The target is a cyclic nucleotide-binding protein from Azospirillaceae, possibly a single domain of it: MSDVERLFKLHMTPPFDRLRREELSVIARVSREIRWQPGQIIAGPDQPLRHLLIIRQGAVTLVGRPLPPIIGAGALLFEQPLPGPLVADLTQGAAGLTINRGHFFTIVNECPGLLVAFHECAGDMVSPWP

The starting binder is a nanobody: QVKLQQSGGGLVQPGGSLRLSCAASESISGDNFMGWYRQAPGNQRELVATISDKGYIVYADSVKGRFTISRDNAKNTVYLQMNNLEPGDTAVYYCNLQVMIEELISVQYWGQGTQVTVSS

Folding the sequences together gives this model.
Amino acid sequence: MSDVERLFKLHMTPPFDRLRREELSVIARVSREIRWQPGQIIAGPDQPLRHLLIIRQGAVTLVGRPLPPIIGAGALLFEQPLPGPLVADLTQGAAGLTINRGHFFTIVNECPGLLVAFHECAGDMVSPWP
Amino acid sequence: QVKLQQSGGGLVQPGGSLRLSCAASESISGDNFMGWYRQAPGNQRELVATISDKGYIVYADSVKGRFTISRDNAKNTVYLQMNNLEPGDTAVYYCNLQVMIEELISVQYWGQGTQVTVSS
């Protein structure tokens, strides 16, 4: 997928829909496409999640519960272990973008407003109960 | 190439019990998860239970309290004890192994499937 296509898809995805073109271009350049088959384990418990996941197709579950489309901000900001495995939806799998830890903090430093949006999304990740 | 050998299954009356076993052909290096999925005719495949190499367990809500997953790492084998079976448990049960090979990337292996039928 080209950077232009990633930029367009990011603009369609809250909270990225509020960003300027320059900000979206940085995110598009550093993001990587990823896809998981139905039921595939994405990350295990006790492992730090060192990526932000932006899910655009399917869903990701944690201990059987579907998560919002932006996953991992809490793990990156607060270094909390996952309370269980992240699993791609058993029917649709999951697909989207990943941003590694280094790029995540670069983006937050350049776009401080995203820190608030990511923190709001992290609420689901900091709740340890299934 | 890891191969999964399933055993167990069969026909049982409601309220009965069965035990499924699944052995991997070799030791599994790295973080991994073994588990059981099931598929009834006309339905999507669904999780039954998984257990990690470190002992983290997840059950589907529909089987909690009735099924118990366990793992013998020395034998590379996962077990599913199924108690108080109901007709709704009728399905083909598939062993699944997922091995983490890179961050966010796992390789999946599937067993051949075994039929479990709960019928009076």
């Amino acid at each position: 997928m080209s950077d232009v296509e990633r930029l367009f898809k990011l603009h369609m995805t809250p909270p990225f829909d509020r960003l300027r073109r320059e900000e979206l271009s940085v995110i598009a350049r550093v993001s990587r496409e990823i896809r998981w088959q139905p039921g595939q384990i994405i990350a295990g418990p006790d492992q730090p999640l060192r990526h932000l996941l932006i899910i655009r197709q399917g869903a990701v579950t944690l201990v059987g519960r579907p998560l919002p489309p932006i996953i991992g901000a809490g793990a990156l900001l607060f270094e909390q272990p996952l309370p269980g495995p992240l699993v791609a939806d058993l029917t649709q799998g999951a697909a989207g973008l990943t941003i590694n830890r280094g790029h995540f903090f670069t983006i937050v430093n350049e776009c401080p407003g995203l820190l608030v949006a990511f923190h709001e999304c992290a609420g689901d990740m900091v709740s340890p109960w299934p | 190439q890891v191969k999964l050998q399933q055993s167990g299954g069969g026909l049982v009356q409601p309220g009965g019990s069965l035990r499924l076993s699944c052995a991997a052909s070799e030791s599994i290096s790295g973080d991994n998860f073994m588990g059981w999925y099931r598929q009834a005719p006309g339905n999507q495949r669904e999780l039954v239970a998984t257990i990690s190499d470190k002992g983290y367990i997840v059950y589907a809500d529909s089987v909690k309290g009735r099924f118990t997953i366990s793992r013998d790492n020395a034998k590379n084998t996962v077990y599913l004890q199924m108690n108080n079976l109901e007709p709704g448990d009728t399905a083909v049960y598939y062993c699944n192994l997922q091995v983490m090979i890179e961050e966010l990337i796992s390789v999946q292996y599937w067993g051949q499937g075994t039929q479990v039928t709960v019928s009076s």

The site combines target strand residues I34, W36, H51, L53 and T98 with loops spanning roughly P38 to L49 and P83 to T91. Numbering runs sequentially along each chain, without an antibody scheme. Every complex here is modeled, so structures and binding outcomes are predictions, not measurements. Each design modifies the best one so far, called the template.

What does E103N do in the binder's CDR3, where the glutamate forms a salt bridge with target R50 and rests against H51? It is predicted to boost binding, and this design becomes the template. The asparagine lies against target L49 and hydrogen-bonds to the R50 backbone. The binder also shifts, bringing its M100 onto target I41 and A43. A shorter, neutral side chain may let the loop settle more closely.

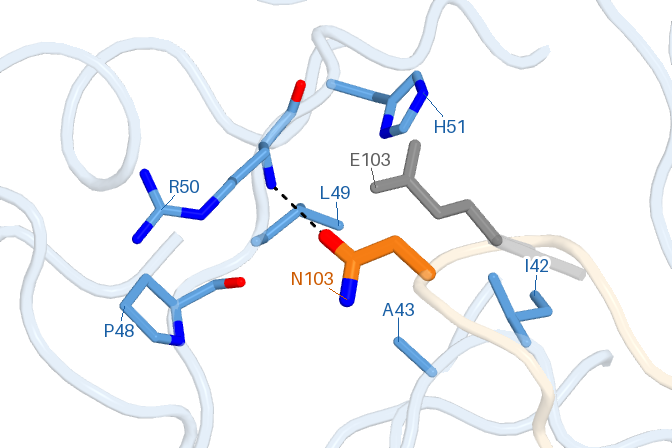
E103N near target L49, R50 and H51, with the old side chain gray, the new one orange and target residues blue. Dashes in these pictures mark polar contacts in a single prediction; some don't hold up in repeat predictions, and the text doesn't count them.

How does the binder fare with Y56G and Y59F in CDR2, plus L104Y in CDR3? Y56 covers target P45, G84 and P85 and hydrogen-bonds to D46, while Y59 only grazes L90. L104 nestles among target I34, W36, H51, L53 and T98.

By the model, this design is far less likely to bind. Neither G56 nor F59 holds a steady contact, and Y104 leaves target I34, L53 and T98 for I42, A43 and L49 as the binder moves. Removing one ring and forcing in another could both hurt.

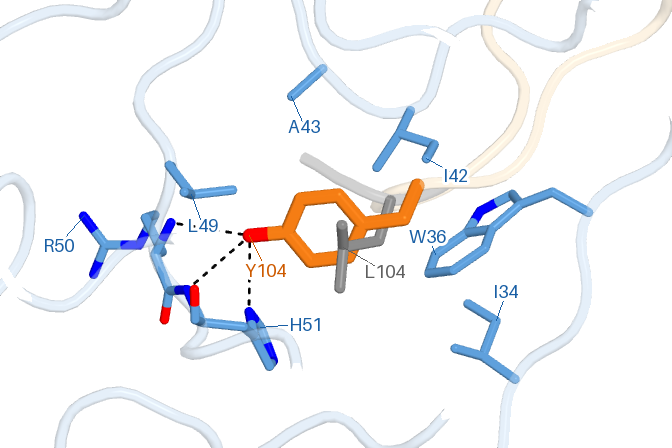
L104Y with target I34, W36, I42, L49 and H51.

What if the template takes F33I, Y59I and L104S? F33, in CDR1, lies on target I41, P45 and P85, Y59 brushes L90, and L104 fills its largely hydrophobic patch. Predicted binding drops sharply. I33 reaches only target I41, I59 has no lasting contact, and S104 offers just a hydrogen bond to H51. Lost nonpolar contact is a plausible cause, though no single substitution can be blamed.

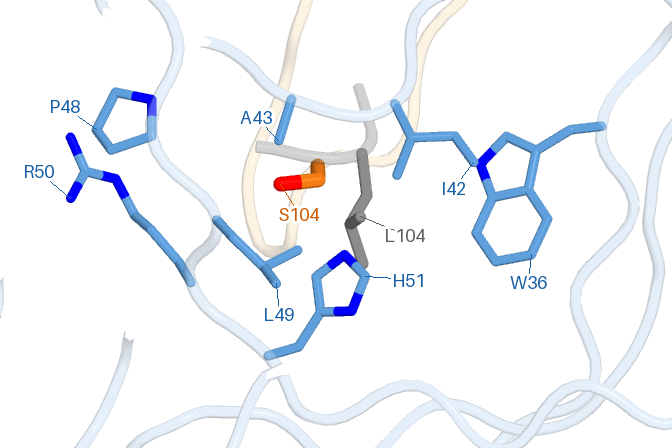
L104S with target W36, I42 and H51.

Can the binder accommodate Y56H, V99T and N103G? Y56 spans the target's P45 and P85 loops, V99 in CDR3 has no steady contact, and N103 meets target L49 and R50. The combination is predicted to diminish binding greatly. H56 keeps only target P45, T99 stays out of contact, and G103 merely skims the surface. Binder L104 also loses target W36 and L53, perhaps because glycine loosens the loop.

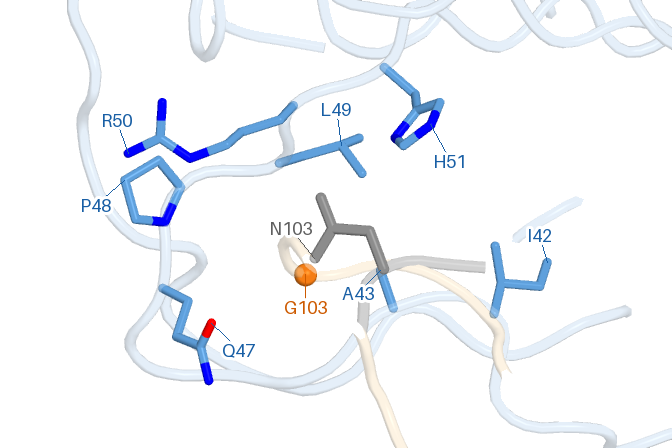
N103G with target I42, A43, L49 and R50.

What about F33V alone, replacing the ring that touches target I41, P45 and P85? The model makes this binder much less likely to bind. Valine retains only I41, the pose changes, and binder Y56 and M100 lose contacts too. Hydrophobic character alone seems insufficient: position 33 probably needs an aromatic ring's reach.

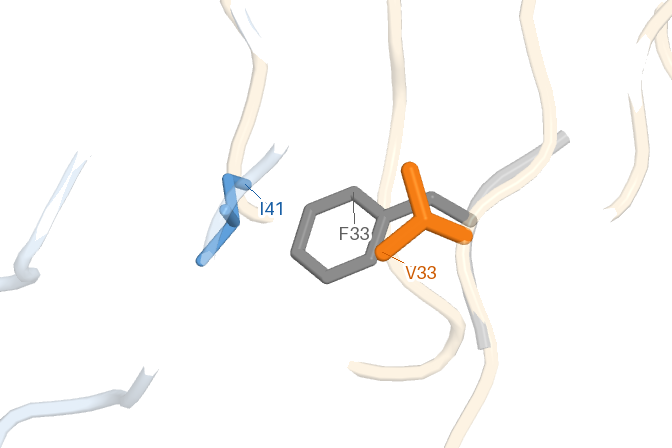
F33V beside target I41, with the old binder laid onto the new pose.

How do D31F, F33Y and L104R work together? D31, in CDR1, lightly touches target P45 and Q47, F33 sits on I41 and both prolines, and L104 occupies the patch around W36. The result is a large predicted loss of binding. F31 leans on target Q47, and Y33 keeps I41 and hydrogen-bonds to D46. R104 hydrogen-bonds to target H51 but gives up L53 and T98. A charge in that patch may be costly, although its effect is not separated from the others.

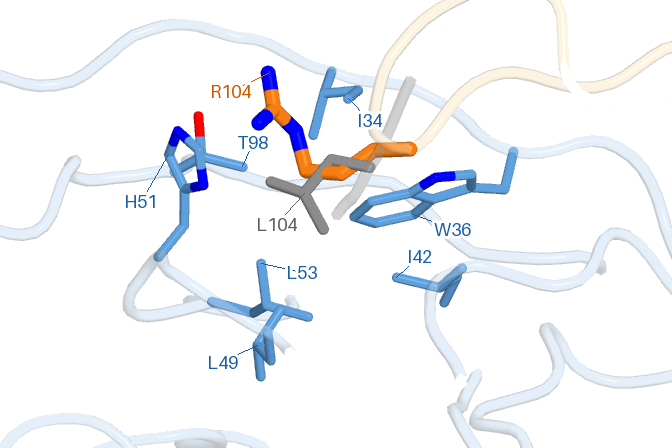
L104R with target I34, W36, H51, L53 and T98.

What happens with V58F, at a CDR2 valine that only just reaches target V87 and L90? This design is less likely to bind, by the model. The phenylalanine finds target V63 and P85, but the binder shifts and its F33 and Y56 both lose P85. The added bulk appears to displace useful neighbors.

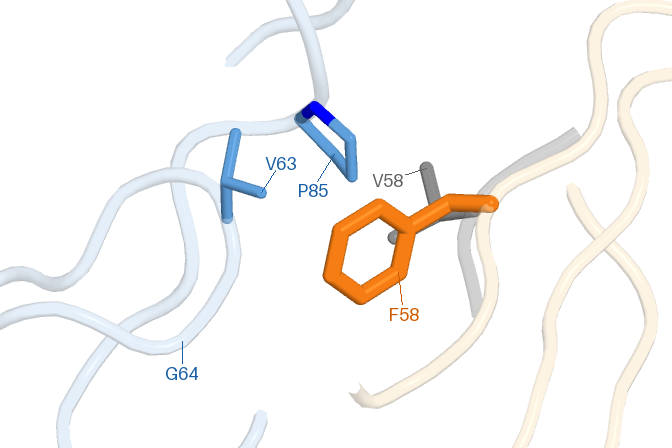
V58F with target V63, G64 and P85, the old binder laid onto the new pose.

Does D31N matter, given the aspartate's glancing contact with target P45 and Q47? Predicted binding is essentially unchanged, so the template keeps D31. The asparagine hydrogen-bonds to the target's P45 backbone, but an exposed bond like this may do little more than replace one with water.

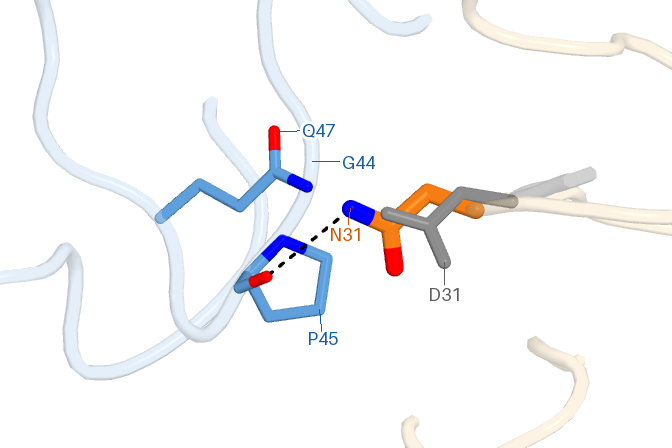
D31N with target G44, P45 and Q47.

What follows from F33Y, Y56W and I105A? F33 contacts target I41, P45 and P85, Y56 contacts P45, D46, G84 and P85, and I105 in CDR3 has no steady partner. The model finds this design more likely to bind, and it becomes the template.

Y33 holds target I41 and P85, while A105 remains out of contact. W56 keeps the tyrosine's partners, including the hydrogen bond to target D46, and extends to P83. Flat rings stack well on prolines, so the broader ring may help, though this design alone cannot assign the credit. Binder N103, meanwhile, now hydrogen-bonds to target H51 in place of R50.

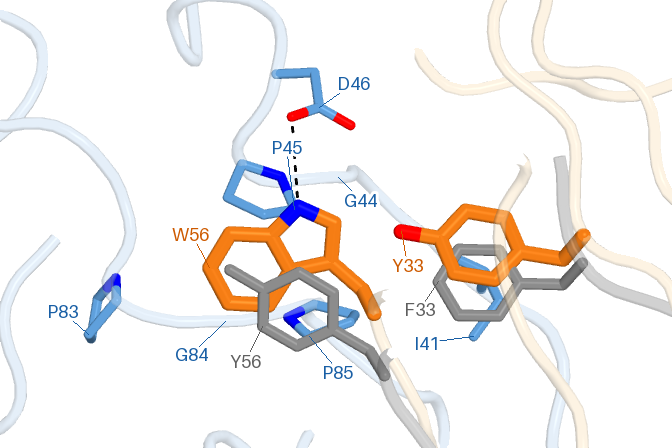
Y56W and F33Y with target I41, P45, D46, P83 and P85.

What does W56Y do on its own, exchanging the tryptophan that spans target P45, D46 and P83 to P85? The reversal is predicted to diminish binding. Tyrosine retains P45 and P85 but misses P83, G84 and the D46 hydrogen bond. This isolates a benefit from tryptophan, probably through its wider coverage.

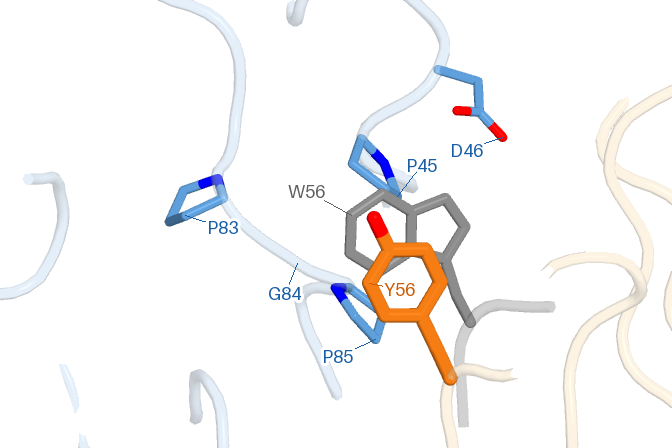
W56Y with target P45, D46, P83, G84 and P85.

And W56F, at that same tryptophan between the target's loops? By the model, it is less likely to bind than the template. Phenylalanine covers target P45, G84 and P85, but does not reach P83 and cannot hydrogen-bond to D46. Ring size and a donor group may both count.

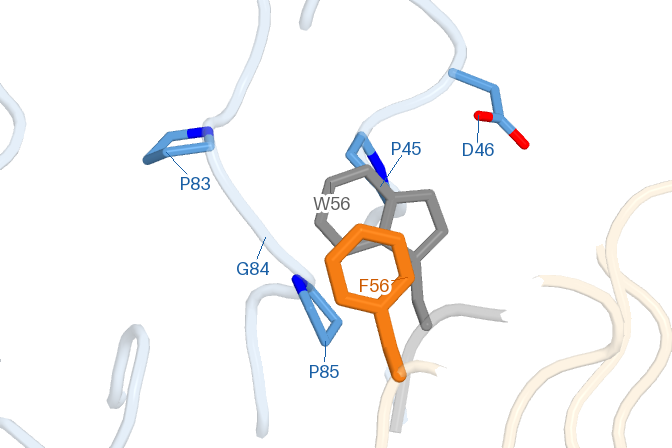
W56F with target P45, D46, P83, G84 and P85.

How does L104E fare, where the leucine now rests on target W36, H51 and L53? Predicted binding falls. Glutamate hydrogen-bonds to target H51 and the nearby backbone, and still touches L53, but loses W36. The new bonds presumably fail to repay the cost of drawing a charge out of water.

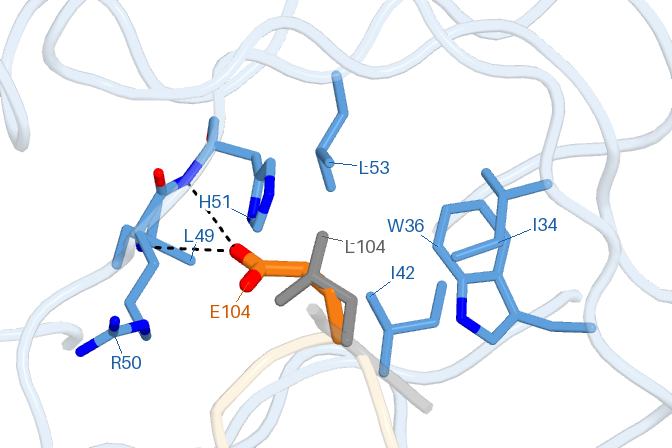
L104E with target W36, I42, R50, H51 and L53.

What comes of Y33F, W56Y and V99T together? Y33 lies on target I41 and P85, W56 bridges the loops carrying P45 and P83, and V99 has no steady contact. These substitutions are predicted to diminish binding. F33 trades target P85 for P45, Y56 loses P83 and the D46 bond, and T99 gains nothing. Since W56Y is unfavorable alone, this says little about phenylalanine versus tyrosine at 33.

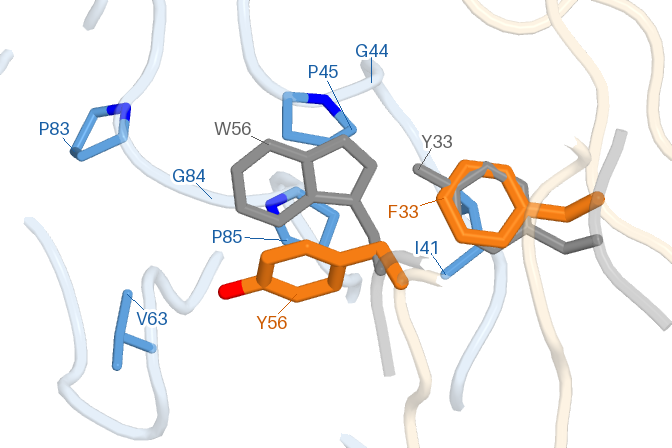
W56Y and Y33F with target I41, P45, P83 and P85.

What is the effect of M100L, L104S and S106T, all in CDR3? M100 touches target I41, L104 sits against W36, H51 and L53, and S106 hydrogen-bonds to Q40. This binder is far less likely to bind, by the model. L100 and T106 preserve their predecessors' contacts, whereas S104 keeps only a backbone hydrogen bond to target W36. That makes the missing leucine at 104 the leading suspect.

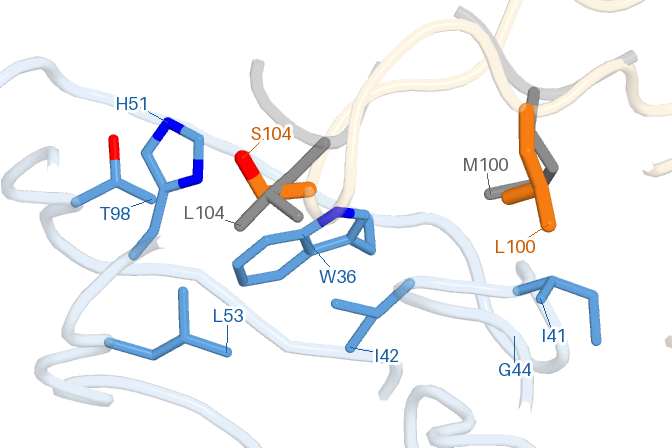
L104S and M100L with target W36, I41, H51 and L53.

What about D31L, when the aspartate sits near the like charge of target D46? The substitution is predicted to diminish binding, even though it removes that charge. Leucine touches target G44, while binder Y33 loses P85 and V58 loses V87. A nonpolar side chain here may disturb its neighbors, but the contacts give no firm explanation.

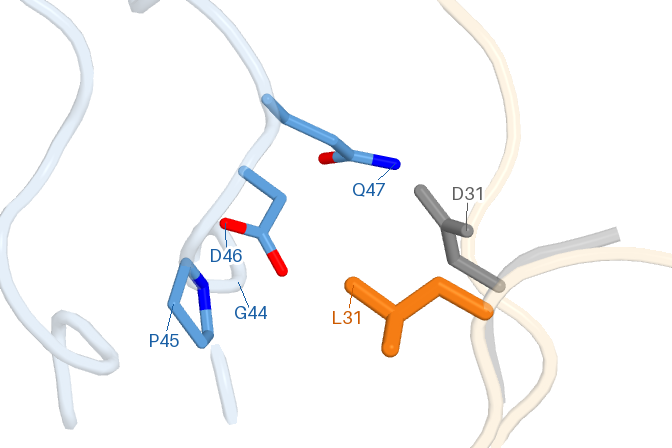
D31L with target G44, P45, D46 and Q47.

The best design carries F33Y, Y56W, E103N and I105A. By the model, it is far more likely to bind than the starting nanobody, and its interface is predicted with confidence.

Its sequence is: QVKLQQSGGGLVQPGGSLRLSCAASESISGDNYMGWYRQAPGNQRELVATISDKGWIVYADSVKGRFTISRDNAKNTVYLQMNNLEPGDTAVYYCNLQVMIENLASVQYWGQGTQVTVSS

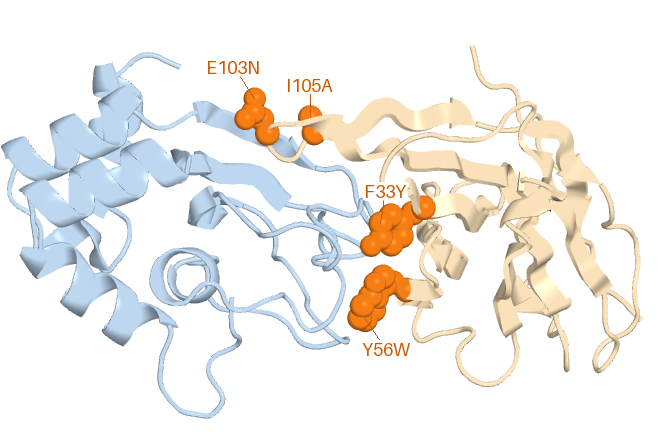
The final complex, with the target pale blue, the binder pale orange and side chains that differ from the start as orange spheres.

Against this target, the predictions favor aromatic rings over the proline-bearing loops. Binder position 56 does best with tryptophan, covering target P45 and P83 to P85 and hydrogen-bonding to D46. Position 33 suits tyrosine or phenylalanine against target I41 and P85. In CDR3, the model prefers leucine at 104, on target W36, H51 and L53, and asparagine over glutamate at 103. Binder Q98 and M100 on target I41, and S106 at Q40, support the interface, though none is tested alone.

The predictions argue against small side chains at 33 or 56, extra bulk at 58, and leucine at 31, where aspartate and asparagine fare alike. Every design that replaces L104 does worse in the model, although only glutamate is tried by itself. Overall, the predictions favor preserving close nonpolar contact over trading it for extra hydrogen bonds.